Interviewer: The target is the putative Se/S carrier protein-like domain-containing protein from Peptostreptococcus anaerobius, possibly a single domain of it: MGKQKFVLSFYTTNEAMSAEFICKSNGIDGKLIPVPRHMSAGCGMAWMTDLEFKDRLIDLINNEDIEWEDSAVIEI

The starting design is an 82-residue minibinder: SKKKRKRKIIKYTLKKLTKIMKIIAEYEGGGDFEIDDDDDVDDLLNEDYDEEEIEWYKQIMKRNNILEELEQLEKELEKLED

Computed backbone of the complex, before any changes:
Amino acid sequence: MGKQKFVLSFYTTNEAMSAEFICKSNGIDGKLIPVPRHMSAGCGMAWMTDLEFKDRLIDLINNEDIEWEDSAVIEI
Amino acid sequence: SKKKRKRKIIKYTLKKLTKIMKIIAEYEGGGDFEIDDDDDVDDLLNEDYDEEEIEWYKQIMKRNNILEELEQLEKELEKLED
């Protein structure tokens, strides 16, 4: 069974990089990646992290009023 | 505070974009960019980028109006400075 990741895409580069800052500041490991082909992202960027961080990531991002576009779970 | 946190977010984004632009300029034989000395966010910006990642960021910057975005972030940061 492969490793599950949570991927969150963004409308703008500002939002994507803001999300990266929030994750790094709160100890959520992850990285900015090219948006996967099956997802939408206006800026072409997405944040990928372990699935276990999904709920915490969404709470943090919404609390900072950072808008996100699309979300998906992928296996790698 | 929320204002201080928002200021840090903007500083991070500005520094990251500037760092990437400097790296892109070095690959294309460009000049030096000066990066502000600010300890608040520097610890989070110690990443190295390989050639594939730099090519991707070049495409991101072409796809998006990065210079206009930088200008907007600088204006917003000035409003938040005390």

How does it sit?

Designer: Its first helix lies against the target's Met17, Glu20 and Phe21, with binder Leu44 reaching in from a loop. The second helix covers the target's Pro34 and Met45, and the third meets the target's Thr13 and Asn14. All structures and binding effects here are computed, with no experimental testing.

Interviewer: What does changing the binder's leucine 14 to isoleucine do?

Designer: The modelled interaction is essentially unchanged. Neither side chain keeps steady contact with the target from this first-helix position, so the starting sequence remains the working design.

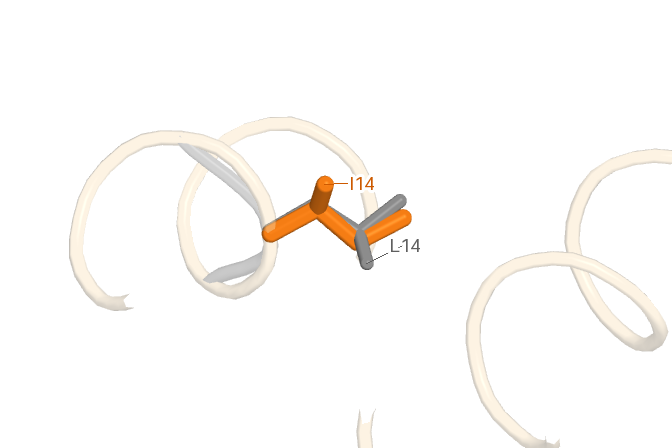
Leucine 14 to isoleucine, with no target residue near enough to draw; close-ups show old side chains in gray, new ones in orange and target residues in blue. In every panel, a dashed line is a polar contact in that particular model; the description keeps to bonds found in a majority of the models.

Interviewer: And tyrosine 57 to valine, in the second helix?

Designer: That is predicted to destabilize the complex. Tyrosine rests against the target's Met45, whereas valine, probably too short, loses touch with the target. Elsewhere, binder Tyr12 loses its hydrogen bond to target Lys24, and some third-helix contacts disappear. Tyrosine stays.

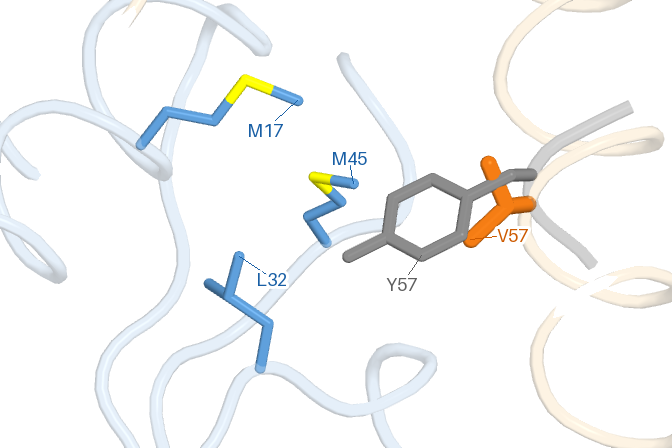
Tyrosine 57 to valine, with target Met17, Leu32 and Met45.

Interviewer: What about the binder's threonine 13 to asparagine?

Designer: The computed effect is neutral. Both residues touch the target's Met17, and asparagine adds hydrogen bonds to target Asn14 and Ser18. Burying a polar amide has a cost, which may offset those bonds. The working design keeps threonine.

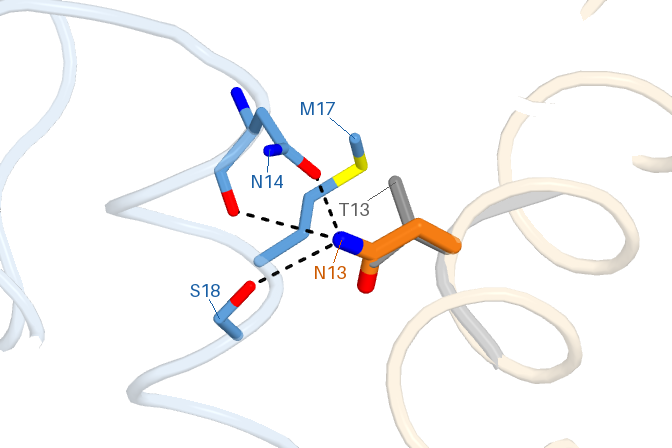
Binder threonine 13 to asparagine, with target Asn14, Met17 and Ser18.

Interviewer: Next door, tyrosine 12 to histidine?

Designer: The modelled interface deteriorates. Tyrosine lies against the target's Glu20 and Phe21 and hydrogen-bonds to Glu20 and Lys24. Histidine retains only the Phe21 contact, and binder Leu44 also loses its backbone hydrogen bond to target Lys24. The smaller ring apparently cannot match the reach of tyrosine's hydroxyl, and it is not kept.

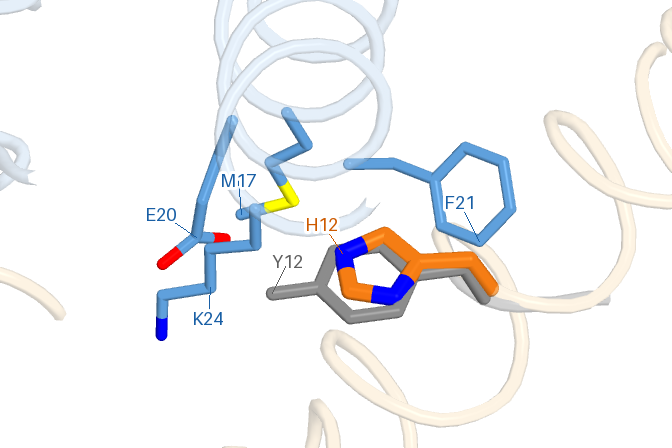
Tyrosine 12 to histidine, with target Met17, Glu20, Phe21 and Lys24.

Interviewer: In the loop, how does leucine 44 to tyrosine fare?

Designer: The modelled interaction gets stronger. Tyrosine preserves leucine's contacts with the target's Phe21 and Lys24, including the backbone hydrogen bond, and extends to Ser25. Binder Val41 now touches target Phe21 too, and binder Ile9 reaches target Glu64. The broad ring plausibly covers this part of the target helix more fully. This variant becomes the working design.

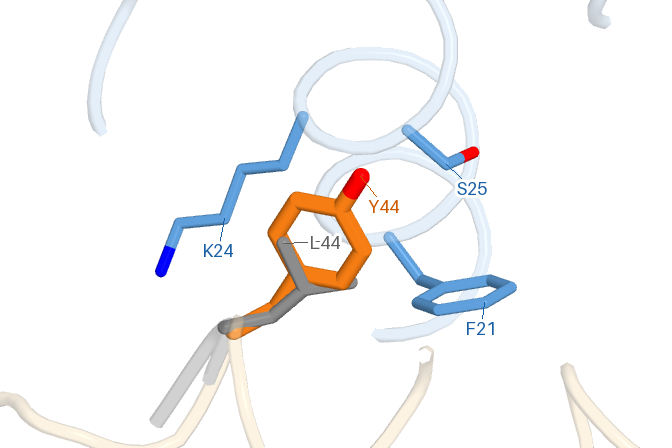
Leucine 44 to tyrosine, with target Phe21, Lys24 and Ser25.

Interviewer: What happens with leucine 73 to histidine, in the third helix?

Designer: It is computed to be unfavorable, so leucine stays. Both side chains lie against the target's Asn14, and histidine even adds a hydrogen bond to it. The contacts alone don't explain the decline.

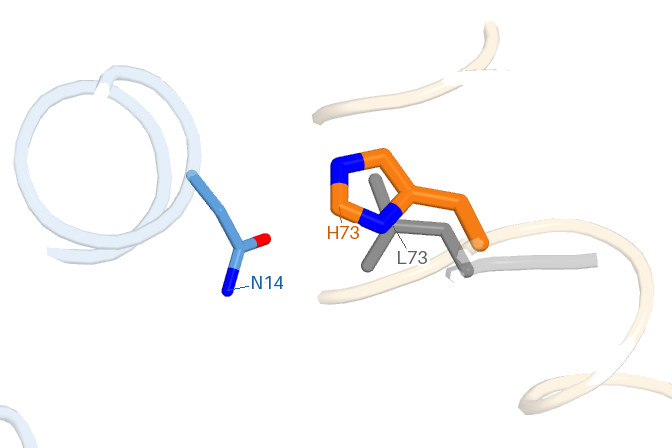
Leucine 73 to histidine, with target Asn14.

Interviewer: And arginine 63 to tyrosine?

Designer: Predicted stability hardly moves. From the second helix, arginine hydrogen-bonds to the backbone of target Gly42 and touches Cys43 and Gly44. Tyrosine has no lasting contact, while binder Thr13 gains a hydrogen bond to target Ser18. Arginine's hold on that loop seems dispensable, but the replacement is not adopted.

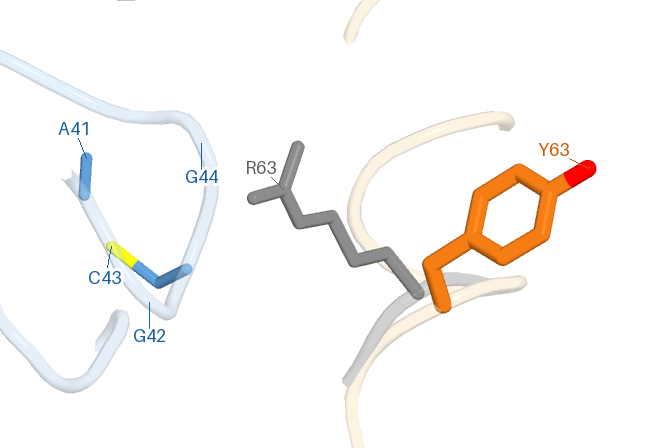
Arginine 63 to tyrosine, with target Ala41, Gly42, Cys43 and Gly44.

Interviewer: Does glutamine 72 to aspartate matter?

Designer: The modelled interface is much the same. The replacement adds a negative charge to the third helix, but neither residue consistently meets the target. Glutamine stays.

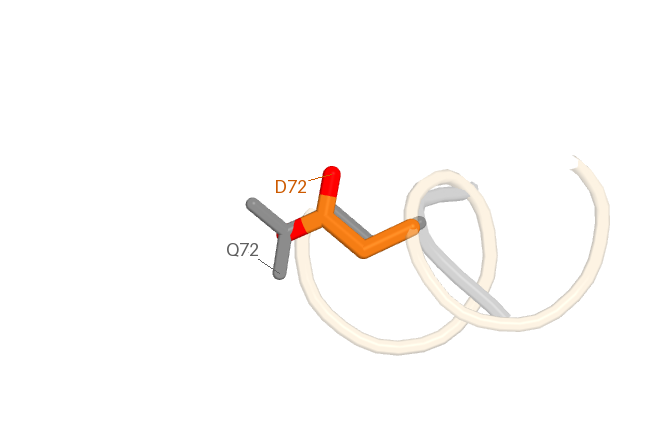
Glutamine 72 to aspartate, with no target residue near enough to draw.

Interviewer: How about lysine 8 to arginine?

Designer: It is computed to make little difference and is left out. Both long, positive side chains lie against the target's Phe21, so they probably do the same job. Binder Lys16 also ends up near the like-charged target Lys24.

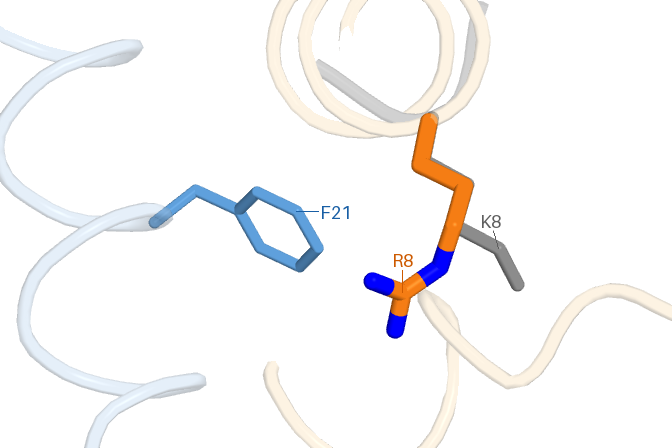
Lysine 8 to arginine, with target Phe21.

Interviewer: What of valine 41 to glutamate together with tryptophan 56 to alanine?

Designer: The pair is predicted to destabilize the complex severely. Tryptophan spans the target's Leu32, Ile33, Pro34 and Met45, while alanine retains only Ile33 and Pro34. Glutamate gives up valine's contact with target Phe21, which binder Tyr44 also leaves. Binder Asp50 and Glu52 form salt bridges to target Lys31, evidently too little compensation. Lost hydrophobic coverage is a likely cause, though neither replacement can be blamed alone. Both are dropped.

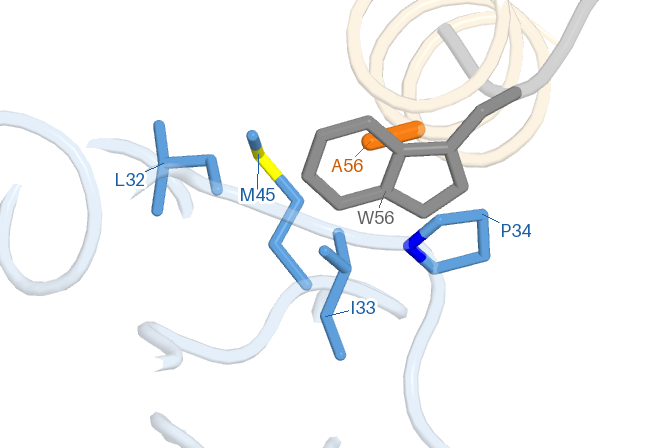
Tryptophan 56 to alanine, with the old binder laid onto the new pose beside target Leu32, Ile33, Pro34 and Met45.

Interviewer: And glutamate 69 to methionine, in the third helix?

Designer: The modelled interaction holds about level. Glutamate hydrogen-bonds to the target's Thr13 and the backbone of Asn14, and methionine leans against those same residues instead. Nonpolar contact may stand in for the bonds, although binder Ile9 loses touch with target Glu64, and binder Asn64 with target Thr13. Glutamate remains.

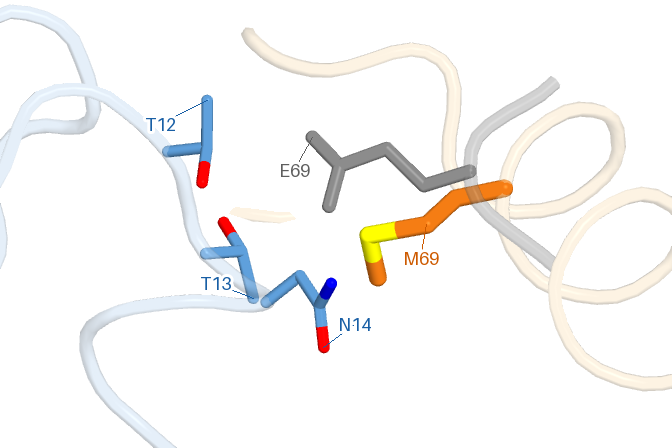
Glutamate 69 to methionine, with target Thr12, Thr13 and Asn14.

Interviewer: What does leucine 17 to proline do?

Designer: It is computed to be highly unfavorable. Leucine touches the target's Met17, but with proline no reliable bound arrangement emerges, so new contacts cannot be described. Proline lacks the backbone hydrogen a helix needs and probably disrupts the first helix. Leucine stays.

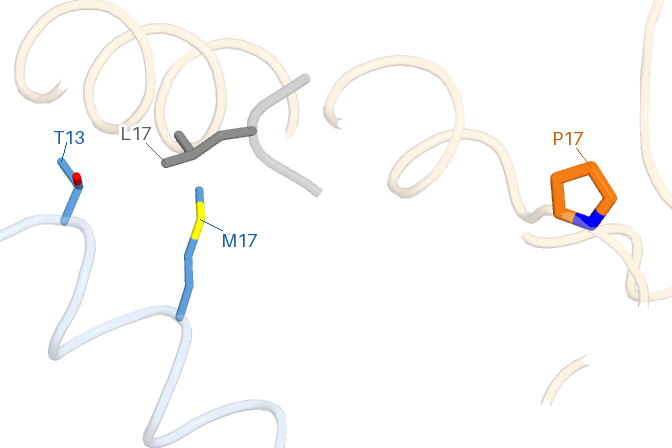
Leucine 17 to proline, with the variant laid onto the earlier design's pose near target Thr13 and Met17.

Interviewer: How about isoleucine 10 to valine combined with lysine 16 to asparagine?

Designer: The modelled interface improves, and both enter the working design. Position 10 has no steady target contact either way. Asn16 keeps lysine's contact with target Met17 and trades the salt bridge to Glu20 for a hydrogen bond. Binder Asn46 gains hydrogen bonds to target Glu20 and Lys24, binder Thr13 bonds to target Ser18, and binder Glu47 no longer sits near the like-charged Glu20. Binder Tyr12, however, loses its bond to Lys24 and its close fit against Glu20. The rearranged polar network may explain the gain, but the credit belongs to the pair.

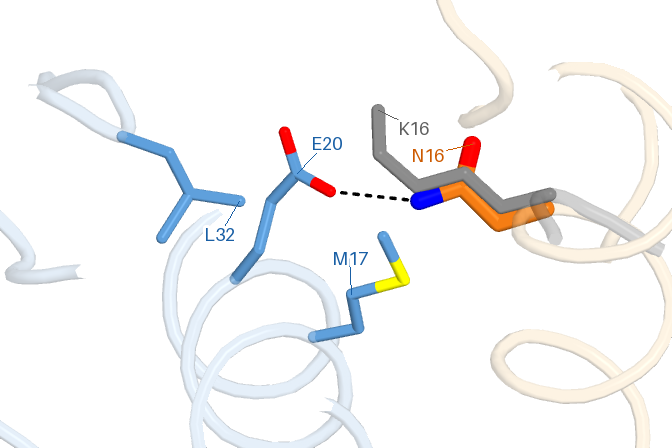
Lysine 16 to asparagine, with target Met17, Glu20 and Leu32.

Interviewer: What about leucine 17 to isoleucine?

Designer: The modelled interaction gets much weaker, so leucine is retained. Isoleucine still touches target Met17, and binder Arg5 and Tyr12 settle against target Glu64 and Glu20, respectively. But binder Asn46 loses its hydrogen bonds to target Glu20 and Lys24. Isoleucine branches next to the backbone and, like proline, suits a helix less well than leucine, which may disturb the fit.

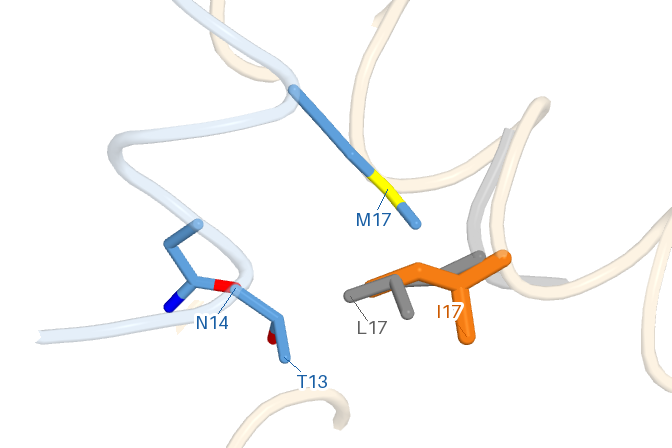
Leucine 17 to isoleucine, with target Thr13, Asn14 and Met17.

Interviewer: And the binder's threonine 13 to valine, along with aspartate 36 to glutamate?

Designer: Together they are computed to be strongly unfavorable, and neither is kept. Valine touches the target's Asn14, Met17 and Ser18 but cannot make threonine's hydrogen bond to Ser18. Loop position 36 has no lasting target contact with either residue. Binder Val41 leaves target Phe21, and binder Asn46 loses its bonds to target Glu20 and Lys24. Since asparagine is tolerated at position 13, polarity there may matter, but the loop replacement could also be responsible.

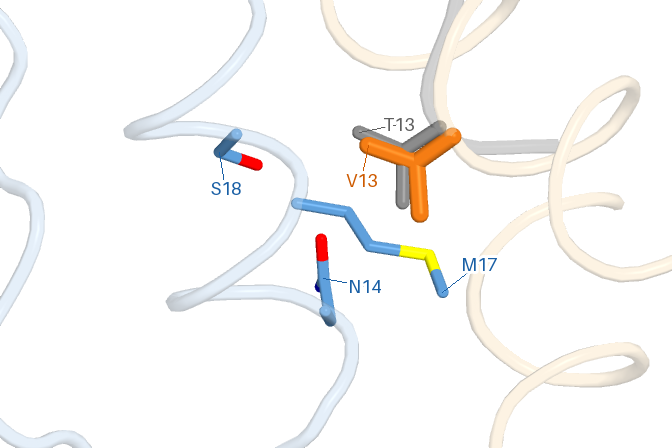
Binder threonine 13 to valine, with target Asn14, Met17 and Ser18.

Interviewer: What does leucine 14 to isoleucine do in the current working design?

Designer: Again, predicted stability barely changes. Neither residue steadily engages the target, and although binder Thr13 loses contact with target Asn14, that appears to cost little. Leucine stays.

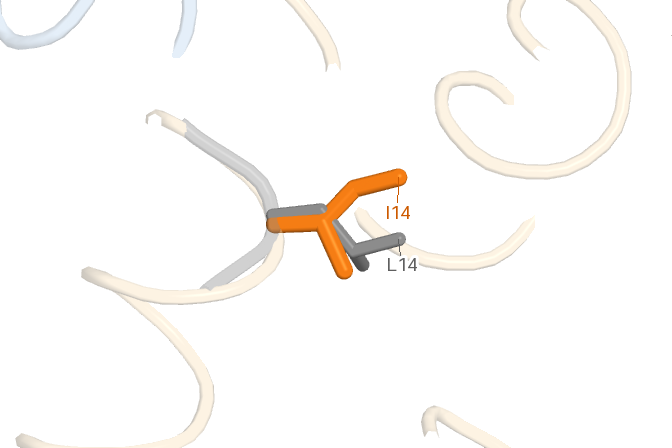
Leucine 14 to isoleucine, with no target residue near enough to draw.

Interviewer: Which design comes out best overall?

Designer: The one carrying leucine 44 to tyrosine, isoleucine 10 to valine and lysine 16 to asparagine. Its modelled interaction is far stronger than the starting design's, and its interface is predicted with confidence.

Its sequence is: SKKKRKRKIVKYTLKNLTKIMKIIAEYEGGGDFEIDDDDDVDDYLNEDYDEEEIEWYKQIMKRNNILEELEQLEKELEKLED

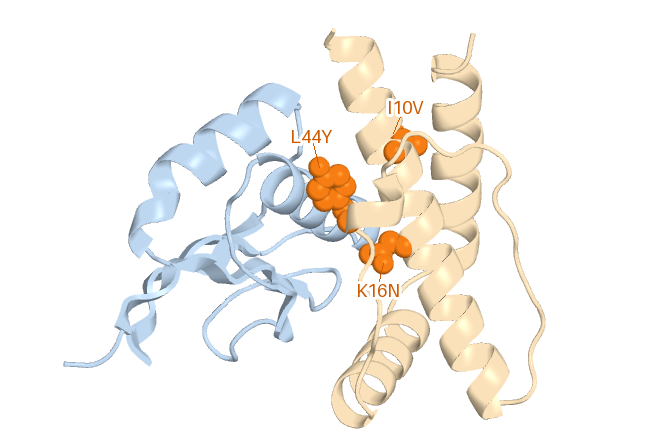
The whole final complex, with the target in pale blue, the binder in pale orange and side chains that differ from the start as orange spheres.

Interviewer: So what does this target want from a binder?

Designer: The predictions favor broad coverage of the target's Phe21, with tyrosine at binder positions 12 and 44, supported by Ile9 and Val41. Around the target's Met45 they favor large side chains: Tyr57 and probably Trp56. They prefer leucine at binder position 17, against target Met17, and at 73, against target Asn14.

The target's Ser18, Glu20 and Lys24 appear to suit neutral hydrogen-bonding partners, such as the binder's Thr13, Asn16 and Asn46, though that evidence comes largely from paired replacements. Binder positions 8, 14, 63, 69 and 72 tolerate the alternatives tried.

The predictions argue against shrinking the interface aromatics, putting proline or isoleucine at binder position 17, and assuming that an extra hydrogen bond alone will strengthen binding.